Q: What is the target?

A: An OmpA family protein from the PVC group of bacteria, possibly just one domain of it. The site is a helical surface with adjoining loops.

Q: The binder is a 118-residue nanobody, and these are the sequences.

Target: MGESLIIEELDGDHALMERFEDGVRVTDVSFDPVGFRYDSYQIDGAEVGKLNRVADYLRGEGGVNLVVEGHCDERGSREYNMSLGEHRALAVRAYLIGLGVDSARIQTRSYGEEKPIDMGHNDAAWTRNRRGEFALYR

Starting binder: EVQLVESGGGLVQPGGSLRLSCTASGMSSSVKAMGWYRQAPGNQRELAATILSDTVIVYADSVKGRFTISRDKNTVYLQMNSLKPEDTAVYYCHLYTFDDNGNSFDYWGQGTQVTVSS

How should I read your answers?

A: Structures and binding effects alike are computed, not measured. Numbering is sequential along each chain, not by an antibody scheme. Each step changes the current lead, initially the starting binder, and is compared with it.

Q: Could S53N/I57V/G102N boost binding?

A: Yes, predicted binding improves, making this the current lead. In CDR2, S53 hydrogen-bonds to target H87; the longer N53 bonds to both H87 and E86. Position 57 in CDR2 and position 102 in CDR3 only graze the target, before and after. The added bond may help, but the three changes are not separated.

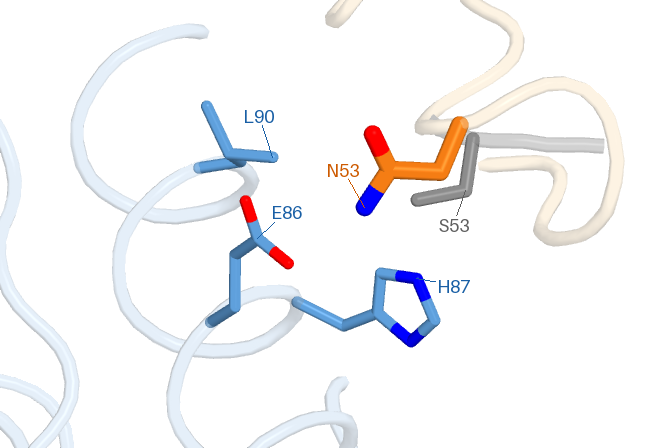
S53N near target E86, H87 and L90, with the old side chain gray, the new one orange and target residues blue. In every panel, a dashed line is a polar contact in that particular model; a bond that most other predictions lack is treated as absent in the text.

Q: Is N53E/V56L/V57I a gain or a loss?

A: A predicted loss, so the current lead stays. The binder shifts, and all three CDR2 positions give something up. E53 keeps the bond to target H87 but not to E86, plausibly because two acids repel. L56 touches target Y41 without V56's contact with H87, and I57 drifts away.

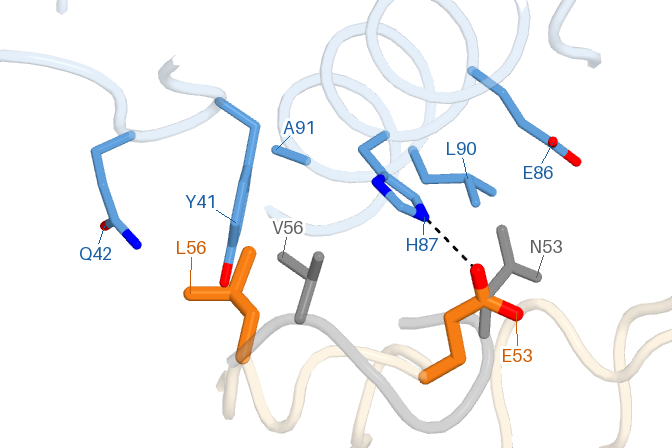
N53E and V56L beside target Y41, E86 and H87.

Q: Does S104R/D106G weaken the interaction?

A: Yes, sharply in the prediction, which finds no reliable binding arrangement. In CDR3, S104 only brushed the target, but D106 made a salt bridge to target R93 and a hydrogen bond to S103. Glycine can make neither side-chain contact, and a new arginine may repel R93.

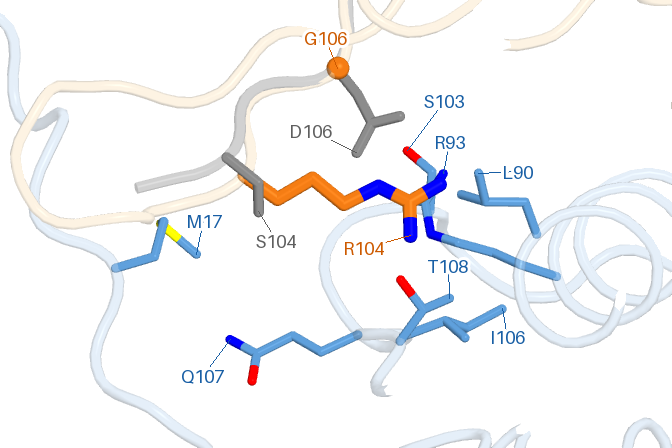
S104R and D106G overlaid on the earlier pose, near target M17, R93 and S103.

Q: Could Y96N strengthen binding?

A: Yes, predicted binding rises greatly, and this becomes the current lead. In CDR3, Y96 lay against target L90 and R93; the smaller N96 hydrogen-bonds to R93 and S103. The binder resettles, with framework R45 bonding to the backbone of target I97 and G98, and L52 meeting target A94, though N53 loses its bond to E86. A compact amide seems to suit this polar spot better than a ring.

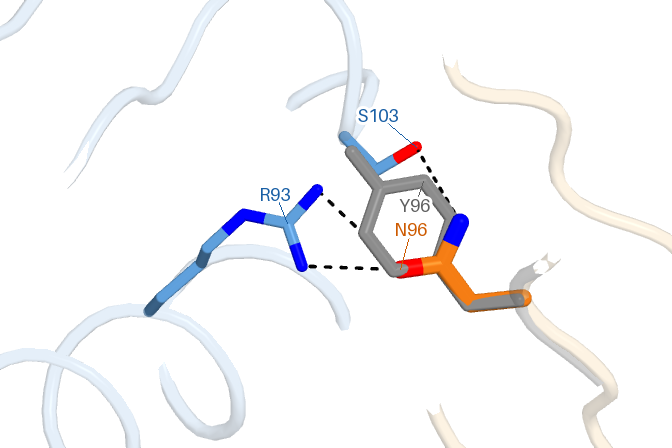
Y96N with target R93 and S103, the old binder overlaid on the new pose.

Q: Is T50Y/V56I a gain or a loss?

A: A large predicted loss. In CDR2, Y50 presses against target A94, which threonine only skimmed, while I56 keeps target H87 but loses Y41. The binder moves, and R45's bond to target I97 breaks. The added bulk may push the surfaces out of register.

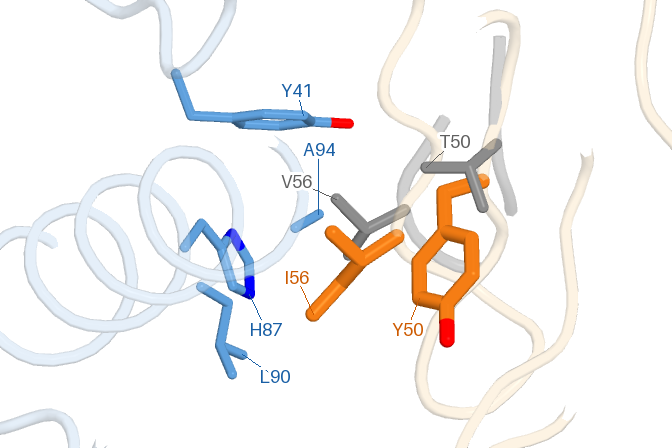
T50Y and V56I among target Y41, H87, L90 and A94.

Q: Does D100G weaken the interaction?

A: Yes, the predicted weakening is large. Neither residue at this CDR3 position holds the target, and the only contact lost is between binder L52 and target A94, so contacts explain little. Glycine may make the loop too flexible.

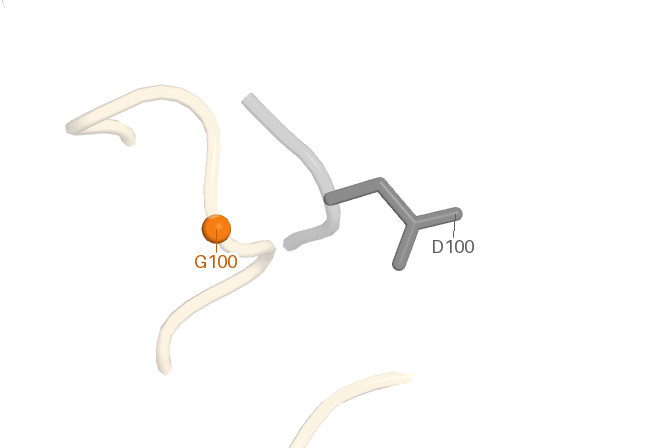
D100G, with no target residue near enough to draw.

Q: Could L52S/N102G boost binding?

A: No, predicted binding falls greatly. L52 in CDR2 covered target L90 and A94, and N102 in CDR3 rested on target M17. Both smaller replacements lose touch, and the binder shifts. Serine is probably a poor partner for that nonpolar patch, though either change could be responsible.

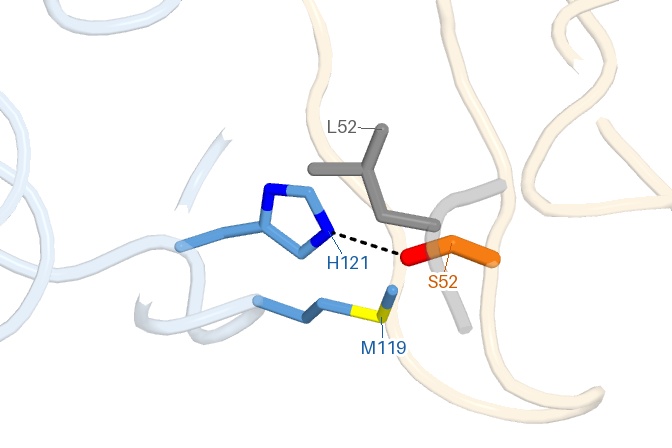
L52S with target M119 and H121, the old binder overlaid on the new pose.

Q: And V58F, gain or loss?

A: A large predicted loss, with no dependable placement of the binder. V58 in CDR2 fitted against target Y41 and A91. Phenylalanine is also hydrophobic, so its size and shape are the likely problem.

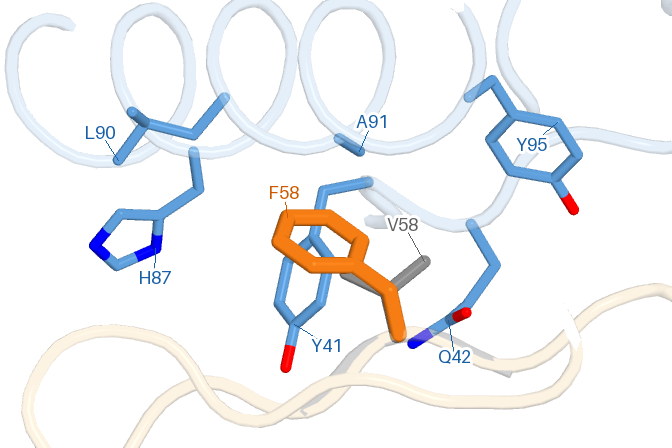
V58F overlaid on the earlier pose, among target Y41, A91 and Y95.

Q: Does L52I/V57I weaken the interaction?

A: No, the predicted interaction tightens, and this becomes the current lead. In CDR2, I52 keeps leucine's contact with target L90 but not A94. Position 57 makes backbone hydrogen bonds to target Y41 and Q42 before and after. The contacts do not explain the gain.

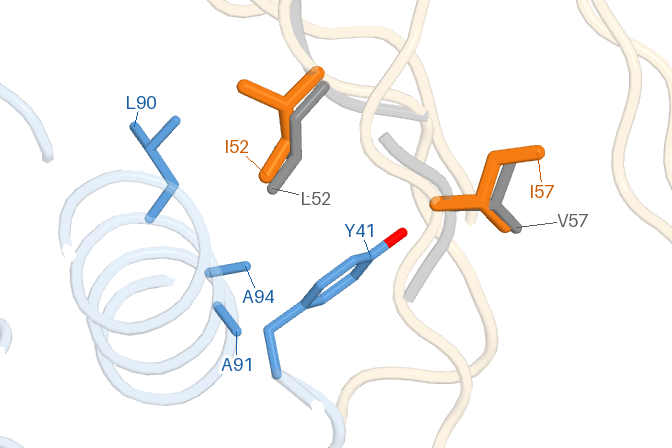
L52I and V57I near target Y41, L90 and A94.

Q: Could K32G/V58Y/D106M improve affinity?

A: No, predicted affinity drops steeply, and the binder finds no convincing position. K32 in CDR1 was peripheral, but V58 nestled among target Y41, A91 and Y95, and D106 hydrogen-bonded to target S103. Another ring at 58 may crowd the site, and methionine cannot replace aspartate's bonds.

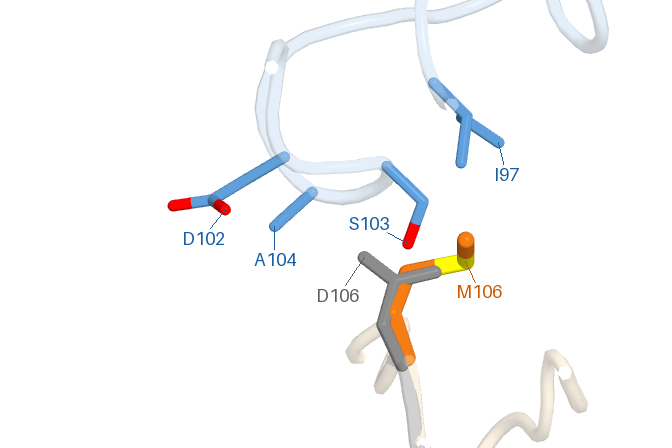
D106M overlaid on the earlier pose, beside target D102, S103 and A104.

Q: Is K32Y a gain or a loss?

A: A large loss, as modelled. This CDR1 lysine only grazed target L90 and R93. The tyrosine contacts target M17, as binder F98 now does too. These new contacts do not account for the decline.

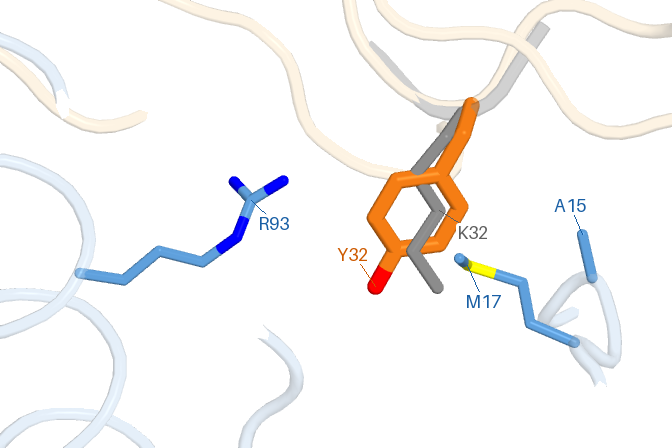
K32Y near target A15, M17 and R93, the old binder overlaid on the new pose.

Q: Does F98Q weaken the interaction?

A: No, predicted binding is essentially unaffected, and the current lead stays. F98 in CDR3 leaned on target R93, whereas glutamine makes no lasting contact, and binder S104 loses touch with target A104. Both contacts appear dispensable.

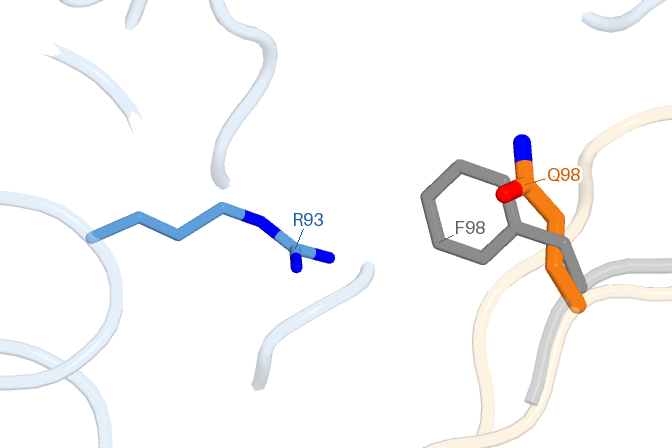
F98Q beside target R93.

Q: Could S104N/D106E boost binding?

A: No, predicted binding suffers severely, and no trustworthy complex emerges. In the current lead's CDR3, S104 hydrogen-bonds to target R93 and S103, and D106 to S103. Both replacements remain polar but are longer, which suggests that reach matters here. Glutamate might also approach the like charge of target D102.

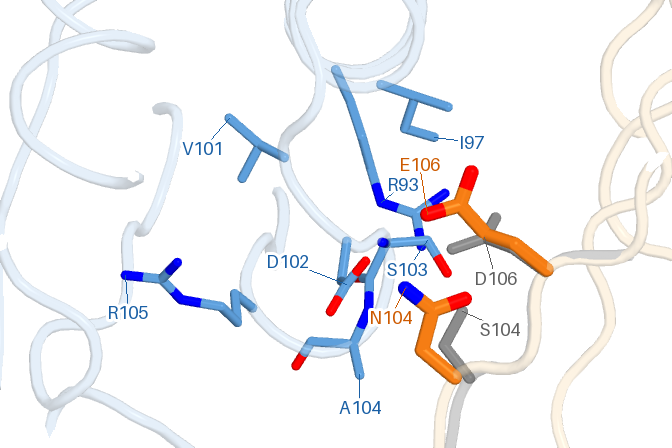
S104N and D106E overlaid on the earlier pose, near target R93, D102 and S103.

Q: Is T50N/I57L/Y59I a gain or a loss?

A: A large predicted loss. Locally, CDR2 looks much the same: position 50 skims target A94, and the backbone bonds of 57 and 59 to the target's Y41–Q42 loop survive. But the binder shifts, N96 loses both its bonds, and binder H94 leaves target I97. The harm seems to arise across the interface, in CDR3.

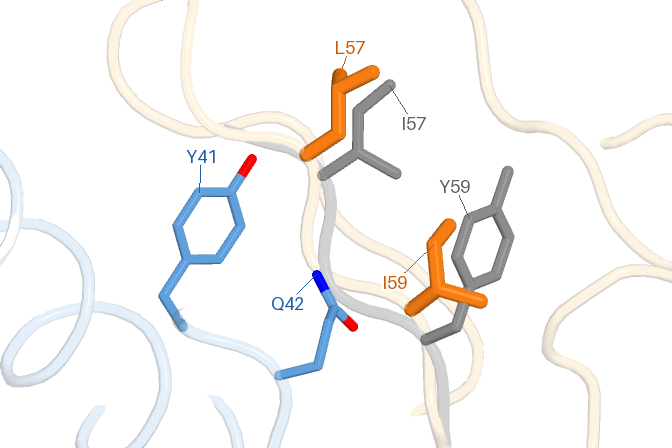
I57L and Y59I alongside target Y41 and Q42.

Q: Does I57L/Y59R/S104R weaken the interaction?

A: Yes, greatly in the prediction, and no binding mode is credible. CDR2 positions 57 and 59 bonded through their backbone, while S104 in CDR3 sat against target R93, S103 and A104. Arginine there would be bulky and positive beside R93, but it is never tested alone.

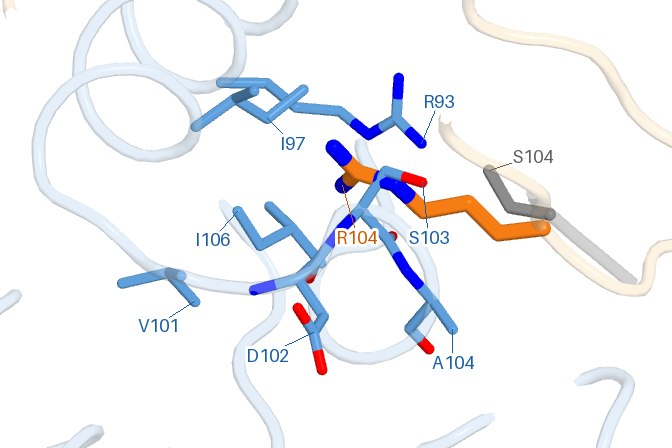
S104R overlaid on the earlier pose, near target R93, S103 and A104.

Q: Could K32S/I57V strengthen binding?

A: No, predicted binding falls a long way, and the binder adopts a different pose. S32 in CDR1 grazes target L90 but no longer R93, and position 57 in CDR2 loses its backbone bonds to target Y41 and Q42. Valine made those bonds in an earlier lead, so suspicion falls on losing the lysine.

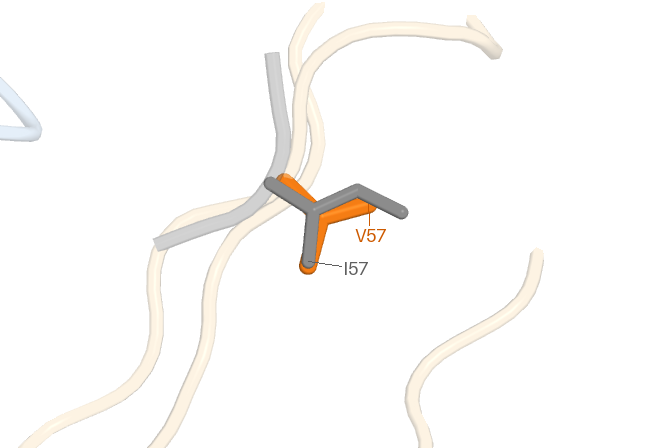
I57V, the old binder overlaid on the new pose, with no target residue near enough to draw.

Q: Is I57V/Y59I/N101Q a gain or a loss?

A: Seemingly neither, a wash in the prediction, so the current lead stays. Both CDR2 positions keep their backbone bonds to the target's Y41–Q42 loop, which need no particular side chain. In CDR3, position 101 trades a glancing contact with target H14 for one with L16.

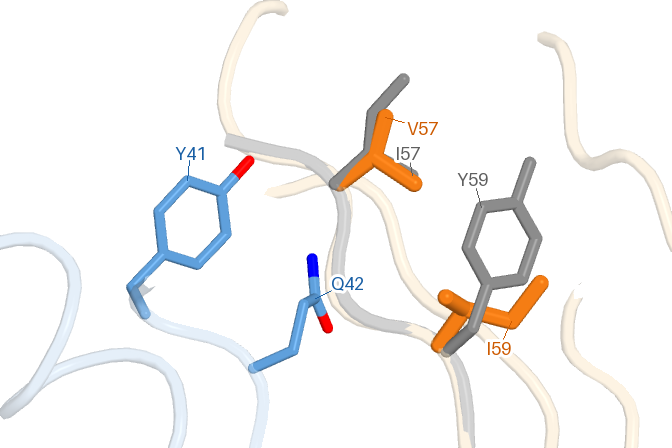
I57V and Y59I alongside target Y41 and Q42.

Q: Which design is best overall?

A: The one from the L52I/V57I step, confidently modelled and predicted to bind far better than the start. It carries L52I/S53N/Y96N/G102N, with position 57 back to isoleucine.

Final binder: EVQLVESGGGLVQPGGSLRLSCTASGMSSSVKAMGWYRQAPGNQRELAATIINDTVIVYADSVKGRFTISRDKNTVYLQMNSLKPEDTAVYYCHLNTFDDNNNSFDYWGQGTQVTVSS

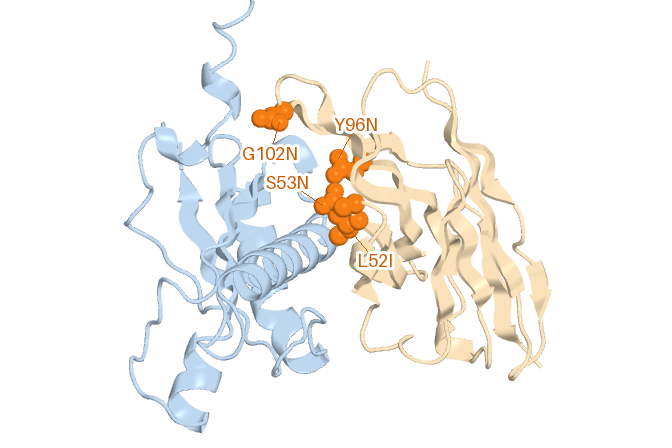
The final complex, target pale blue and binder pale orange, with side chains that differ from the start as orange spheres.

Q: What does this target want from a binder?

A: The predictions favor short polar CDR3 side chains facing target R93 and S103: N96, the only improvement isolated to one change, along with S104 and D106.

In CDR2 they favor modest hydrophobic residues: I52 against target L90, V56 against Y41 and H87, and V58 among Y41, A91 and Y95. Positions 57 and 59 bond to the target's Y41–Q42 loop through their backbone and tolerate some substitution. Binder Y37, H94 and W108 cover target I97, though no step tests them.

The predictions argue against a ring at 58, glycine at 100 and replacing K32, despite its light contact. On the weaker evidence of combined changes, they also disfavor bulk at 50, serine at 52, and longer side chains at 104 or 106.